# A minibinder against the thiamine biosynthesis protein ThiS

The target, ThiS from a gammaproteobacterium: MVLVEFTPNLEKHLACPTQEVEGSSVREVLQACCEQNPELRSYILDDQNRIRKHIAVFVDGVIITDKIQQSDKVKDKSVVYVAQALSGG

The starting binder, 90 residues long: SPYLEPLEVELSKDELKALAKGEGKEIIERLKKKYGAEVEVIKLKEEKDDKLAPVVREVLKKNGKSVLIIVILLDDNGEPVGPFVFLRRR

Backbone model:
């Protein structure tokens, strides 16, 4: 199981809590999260299923390199973190 | 350590504009004190978001101590769209 965490703003707006999913890549993990919370997809992915410009994704504290295919690998007990860039004003 | 802690830091649009111009010395000093870290401010056009990971890695390579990294995304007009804020503790 892979643990997926979201920034507090995403968590509250989308009612998308910290969750555990199966997957061996970031793509598989994010797809599983979007199946549980369909509204999440439009916030994190574009219509070509690429990570949106204002979204950063981390695996075990390391920012991913493949925003197009999300091919970065994950392991059992990995933590995937999804952050959104927002201005404070 | 390459491990980054993403933070939600409240910075107003005016504060982001000041930081983007190389101003905001008081903002930087406040953040240095609050997080016990050096502060690095990076500007990145939002169309070049594929450069986010390489830019962050370069900042981490040159900083051997705790560092707060503020990446200000800029739109086509050069206006700030938001920040990513990351903390690496040593």
């Amino acid at each position: 199981m892979v643990l997926v965490e979201f920034t507090p703003n995403l968590e509250k707006h989308l009612a998308c809590p910290t969750q555990e999913v199966e997957g061996s890549s970031v793509r598989e993990v994010l797809q599983a999260c979007c199946e549980q919370n369909p509204e999440l997809r439009s916030y994190i992915l574009d219509d070509q299923n690429r990570i949106r410009k204002h979204i950063a994704v981390f695996v075990d504290g390391v920012i991913i390199t493949d925003k197009i295919q999300q091919s970065d690998k994950v392991k059992d007990k990995s933590v995937v973190y999804v952050a959104q860039a927002l201005s404070g004003g | 350590s390459p491990y980054l802690e993403p933070l939600e830091v409240e910075l107003s649009k005016d504060e982001l504009k000041a930081l983007a111009k190389g101003e905001g010395k008081e903002i930087i000093e406040r953040l240095k004190k609050k997080y016990g870290a050096e502060v690095e401010v990076i500007k990145l056009k939002e169309e070049k978001d594929d450069k986010l990971a390489p830019v962050v890695r370069e900042v981490l390579k040159k900083n051997g101590k705790s560092v707060l990294i503020i990446v200000i995304l800029l739109d086509d007009n050069g206006e700030p769209v938001g920040p990513f804020v990351f903390l690496r503790r040593r």

The site took in the target's strand residues Ile55, Ala56, Phe58 and Tyr81, the loops around His54 and Ile63, and the tail from Ala85 onward. The binder met it with an N-terminal loop, its third helix and the loop before it, and two strands. All structures and binding outcomes here were computed rather than measured. Each variant was built on the incumbent, the best design up to that point.

## The N-terminal loop and third helix

The first variant combined L11F, A53V and R57F. The binder's Leu11 had shared a backbone hydrogen bond with target Gly88, while Ala53 and Arg57 had grazed the target's Ile63 loop. Predicted binding went down. The variant could not be placed reliably on the target, so its contacts offered no explanation, and the starting design remained the incumbent.

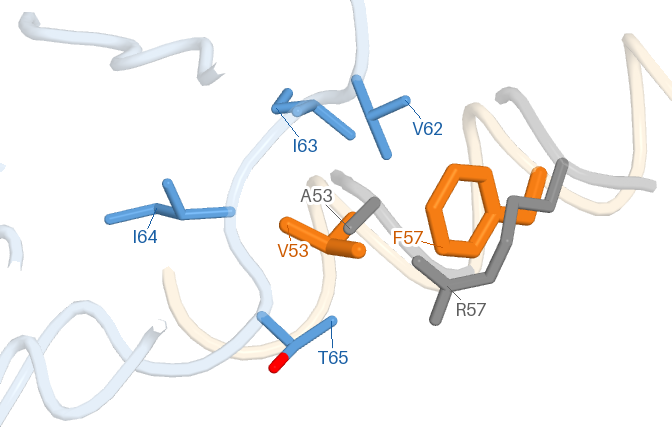
A53V and R57F beside target Val62, Ile63, Ile64 and Thr65, with old side chains gray, new ones orange and target residues blue. These views use one predicted model apiece and draw its polar contacts as dashes; the text goes by what most predictions agree on, which may be fewer bonds.

Next came E8V, E47M and L52M. In the binder, Glu8 had hydrogen-bonded to target Thr7 and Asn9, Glu47 had brushed target Lys53, and Leu52 had rested against target Ile63. Together the changes seemed to hurt predicted binding, and no dependable pose emerged. Valine cannot make glutamate's side-chain hydrogen bonds, but any of the three could have been responsible.

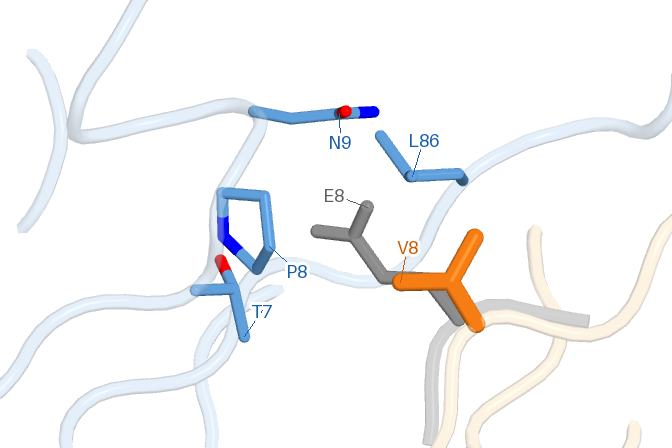
E8V with target Thr7, Pro8, Asn9 and Leu86.

Y3R replaced a binder tyrosine that lay along target Asp60, Gly61 and Val62. This variant was predicted to bind about as well as the incumbent, which stayed. The arginine leaned on target Tyr81 and hydrogen-bonded to it, perhaps trading one set of contacts for another of similar worth.

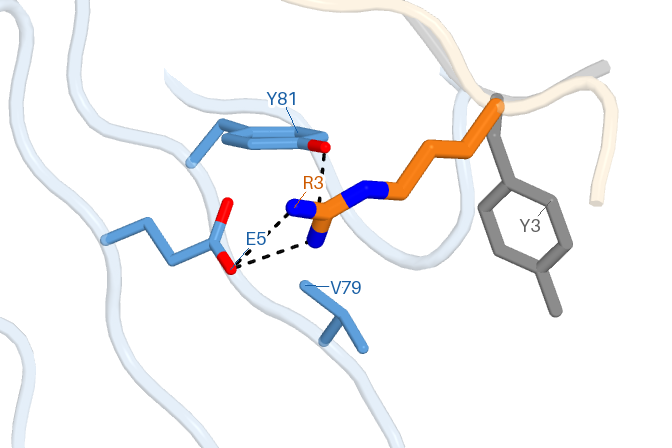
Y3R near target Glu5, Val79 and Tyr81, with the old binder laid onto the new pose.

P2N, D49S and P54D were made together. Neither binder proline had kept steady contact with the target, whereas Asp49 had touched target Lys53 and formed a salt bridge with target Lys67. Predicted binding moved upward, and this variant became the incumbent. Ser49 kept the Lys53 contact without the salt bridge, Asn2 skimmed target Gly61, and Asp54 made no lasting contact. These contacts did not explain the gain, though the salt bridge appeared dispensable.

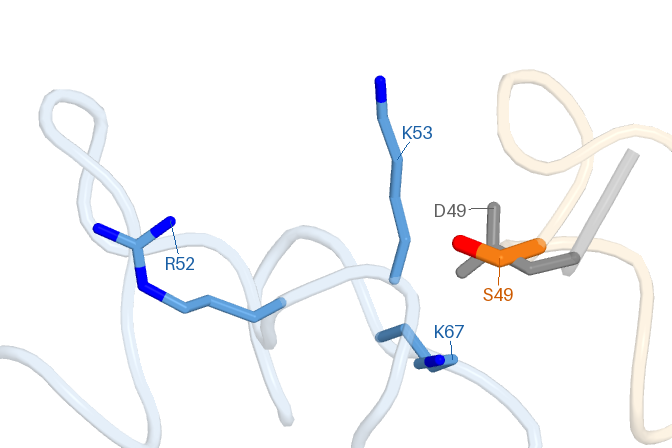
D49S among target Arg52, Lys53 and Lys67.

Another variant carried L4F, P6D and R57I. The binder's Leu4 had lain against target Phe58 and Ile63, with a backbone hydrogen bond to Gly61. Pro6 had nestled against target Phe58, Tyr81 and Ala83, and Arg57 had grazed target Ile63 and Thr65. The set seemed to hurt predicted binding badly, leaving the pose uncertain. A charged aspartate on that largely nonpolar patch was a plausible cause, although it was never tested alone.

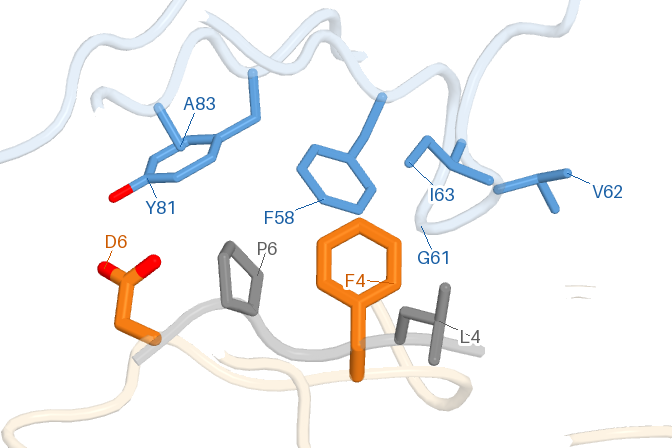
L4F and P6D near target Phe58, Gly61, Ile63, Tyr81 and Ala83, with the variant laid onto the earlier design's pose.

S49W changed only the binder serine that touched target Lys53. Against the incumbent, it was predicted to bind worse. No trustworthy pose was found, possibly because the large indole ring was hard to accommodate where the helix approached the target.

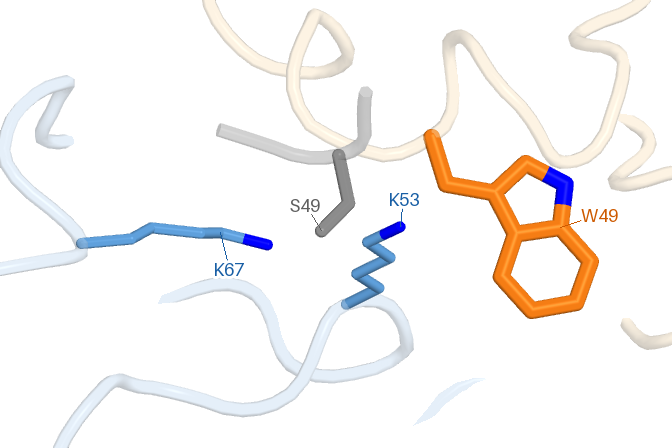
S49W with target Lys53 and Lys67.

## The strands facing target His54 and Leu86

P83Y altered the binder's third strand, where Pro83 had made a backbone hydrogen bond with target Leu86. Predicted binding rose sharply, making this the new incumbent. Tyr83 kept that bond and also settled against target Leu86 and Ser87. Elsewhere, binder Glu46 gained contact with target Lys53 and binder Val81 with target His54, while binder Glu8 lost its bond to target Thr7. The ring probably helped by covering more of the target's tail, and tyrosine also generally suits a strand better than proline does.

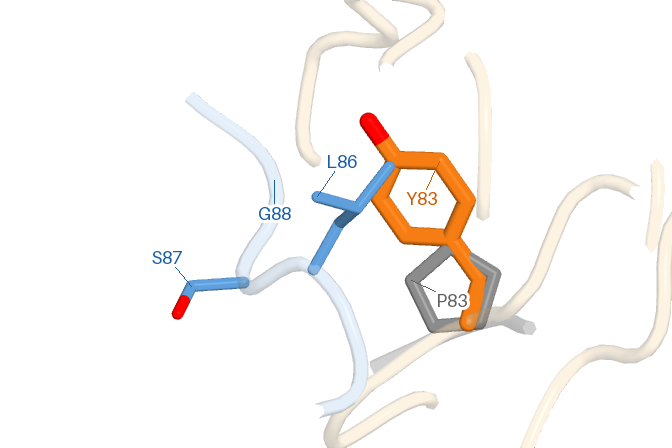
P83Y beside target Leu86, Ser87 and Gly88.

L73I swapped a leucine in the binder's second strand, which rested on target His54, for its isomer. The change seemed to hurt predicted binding. Ile73 hardly reached the histidine. Binder Glu46 moved against that residue, but binder Phe84 lost touch with it, and binder Phe86 left target Ile63. Isoleucine branches closer to the backbone, so shape probably mattered here as well as hydrophobicity.

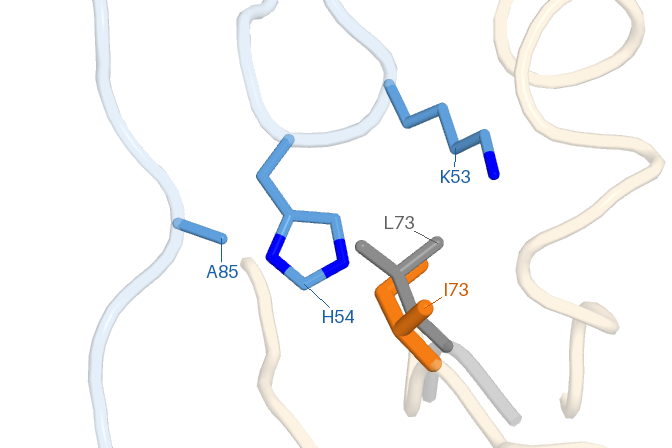
L73I with target Lys53, His54 and Ala85.

## Around target Phe58 and Lys53

L4W, E46M and A53H followed. The binder's Leu4 had contacted target Phe58, Gly61 and Ile63, Glu46 had touched target Lys53 and hydrogen-bonded to His54, and Ala53 had skimmed the target's Ile63 loop. The variant was predicted to bind far worse than the incumbent. Trp4 kept Phe58 and the Gly61 backbone bond but lost Ile63. Met46 touched Lys53 and His54 without a hydrogen bond, and binder His53 pressed against Ile63 and Thr65. Binder Arg57 lost its hydrogen bonds to that loop, and binder Val81 left His54. The larger side chains may have disturbed the fit, but the blame could not be apportioned.

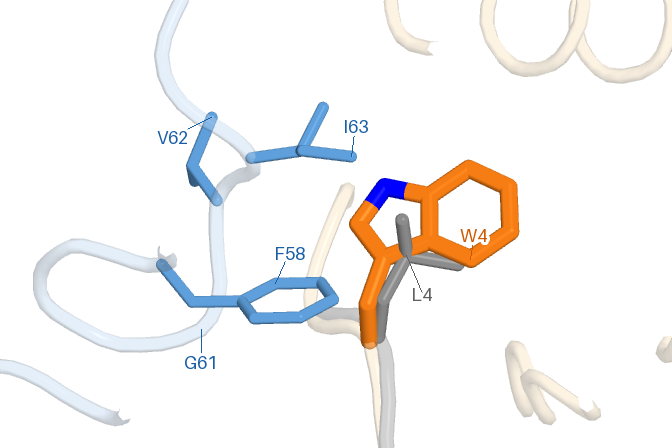
L4W beside target Phe58, Gly61, Val62 and Ile63.

L7M, L11N and F84E were tried as a group. In the binder, Leu7 had brushed target Leu86, Leu11 had shared a backbone hydrogen bond with target Gly89, and Phe84 had sat against target His54, Ile55, Ala56 and Ala85. Predicted binding fell steeply, and the complex could not be modelled with confidence. Putting a charge in place of the well-surrounded phenylalanine was the likeliest cause, though this remained an inference.

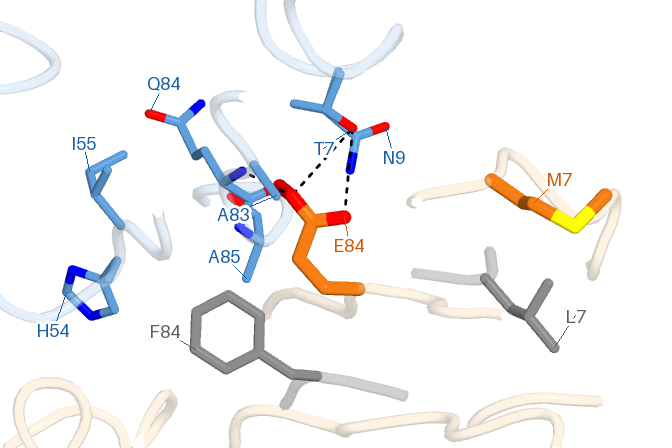
F84E and L7M with target Thr7, Asn9, His54, Ile55 and Ala85.

A further variant joined L7F, S49Y and G82N. The binder's Leu7 had grazed target Leu86, Ser49 had touched target Lys53, and Gly82 had lightly met target His54 and Leu86. The combination seemed very harmful to predicted binding. Phe7 made no steady contact, but Tyr49 reached target Arg52, Lys53 and Lys67 and hydrogen-bonded to the backbone of Ile55 and Ala56. Asn82 bonded to His54 and touched Ala85. Meanwhile the binder's Leu4 lost target Ile63, its Arg57 lost the bond to Thr65, and its Val81 lost His54. The new contacts may have come at the expense of a better overall fit.

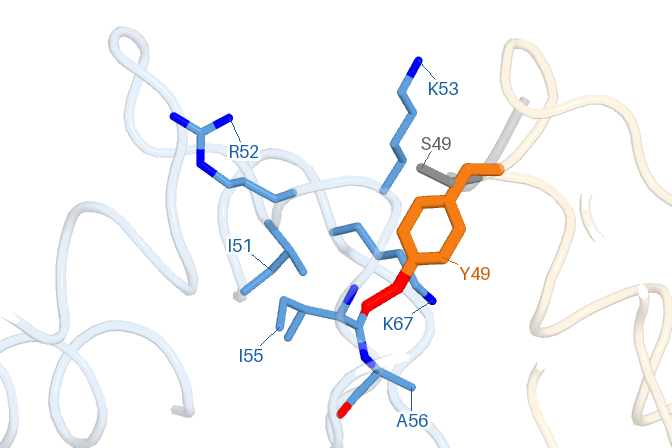
S49Y among target Arg52, Lys53, Ile55, Ala56 and Lys67.

S49Q put glutamine in place of the same binder serine beside target Lys53. It was predicted to bind much worse than the incumbent. Gln49 hydrogen-bonded to the target backbone from Lys53 to Ile55, but binder Arg57 lost its bond to target Thr65 and binder Phe86 came away from target Ile63. Making room for the longer side chain may have shifted the binder.

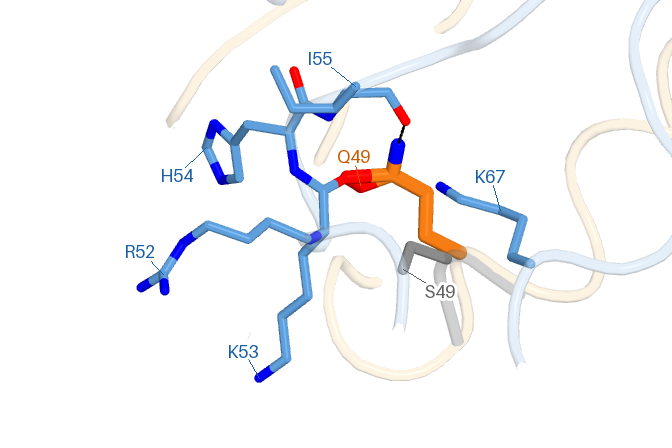
S49Q with target Arg52, Lys53, His54, Ile55 and Lys67.

S49Y was then made alone, again replacing the serine that touched target Lys53. Predicted binding dropped a long way. Tyr49 still met Lys53, and binder Ala53 and Arg57 drew closer to target Ile63 and Thr65, respectively. However, binder Glu46 lost target Lys53 and His54, and binder Val81 also lost His54. With tryptophan, glutamine and tyrosine all scoring below serine, this position appeared to have little room.

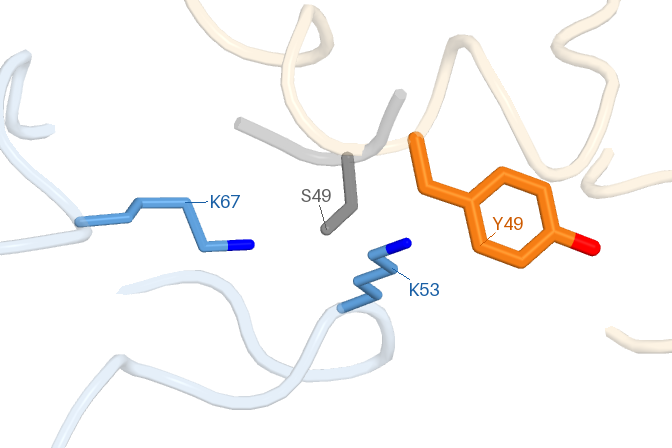
S49Y beside target Lys53 and Lys67.

## The target's tail and Ile63 loop

Y83M replaced the binder tyrosine that lay against target Leu86 and Ser87. The change seemed to weaken predicted binding. Met83 retained the backbone bond and the contact with Leu86 but not the contact with Ser87, supporting the idea that the broad ring itself contributed.

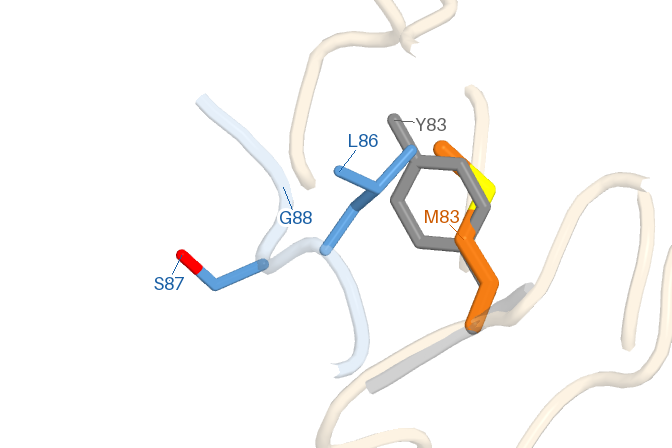
Y83M with target Leu86, Ser87 and Gly88.

K13R changed a lysine in the binder's first helix that touched target Gly88. The variant was predicted to bind about equally well, so the incumbent stood. Arg13 only grazed target Gly89, suggesting that little depended on which basic residue sat at this edge.

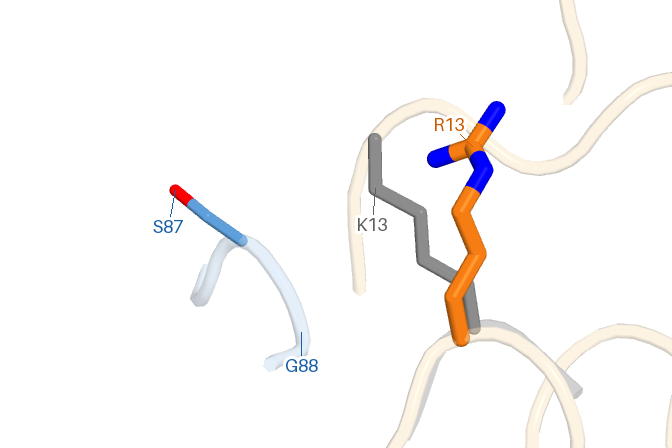
K13R near target Ser87 and Gly88.

Y3R, A53G and R57L were combined. The binder's Tyr3 had rested on target Asp60 and Gly61, Ala53 had skimmed target Ile63, Ile64 and Thr65, and Arg57 had hydrogen-bonded to Thr65 and the Ile63 backbone. Predicted binding went up, and the variant took over as incumbent. Arg3 bonded to the Asp60 backbone and touched Gly61, Gly53 kept the light contacts, and Leu57 lay against Ile63. Binder Ser49 gained a backbone hydrogen bond with target Lys67, while binder Asp50 and Leu52 reached target Ile68 and Ala56, respectively. Glycine may have let the helix settle closer, with leucine suiting the nonpolar Ile63. Neither was tested alone, however, and Y3R had been roughly neutral on an earlier design.

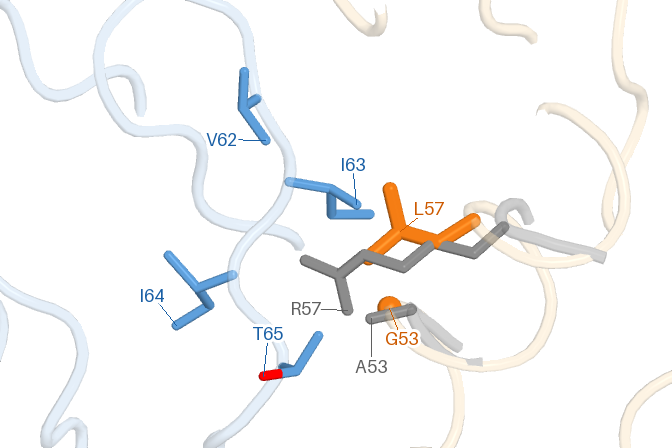
R57L and A53G beside target Val62, Ile63, Ile64 and Thr65.

## The resulting interface

That variant was the best overall, carrying P2N, Y3R, D49S, A53G, P54D, R57L and P83Y. It was predicted to bind far better than the starting design, with a confidently modelled interface.

Its sequence: SNRLEPLEVELSKDELKALAKGEGKEIIERLKKKYGAEVEVIKLKEEKSDKLGDVVLEVLKKNGKSVLIIVILLDDNGEPVGYFVFLRRR

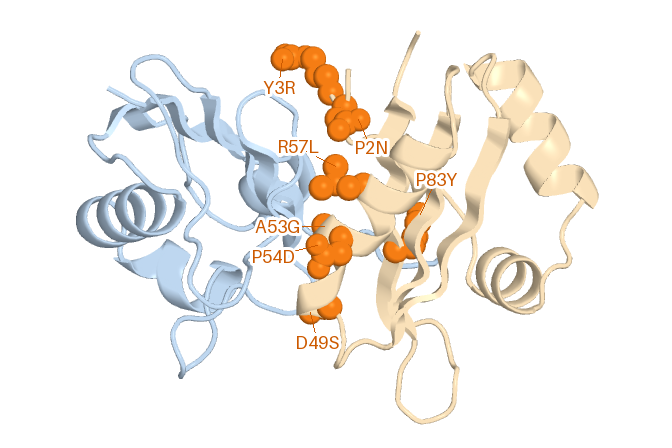
The whole final complex, with the target pale blue, the binder pale orange and side chains that differ from the start as orange spheres.

The predictions favored nonpolar coverage of this target. Binder Leu4, Pro6 and Phe86 covered target Phe58, while Leu52, Val56, Leu57 and Phe86 gathered around target Ile63. Target His54 was met by binder Leu73, Val81 and Phe84, with a hydrogen bond from Glu46. Backbone hydrogen bonds tied binder positions 4, 83 and 11 to target Gly61, Leu86 and Gly89, respectively.

The clearest predicted preferences, from single changes, were tyrosine at binder position 83, leucine over isoleucine at 73, and a small residue such as serine at 49. Positions 3 and 13 tolerated arginine. On weaker evidence from combined changes, the predictions favored keeping position 53 small and avoiding aromatic rings at 4 and acidic residues at 6 and 84. They argued most consistently against bulk at position 49, even when it brought new hydrogen bonds.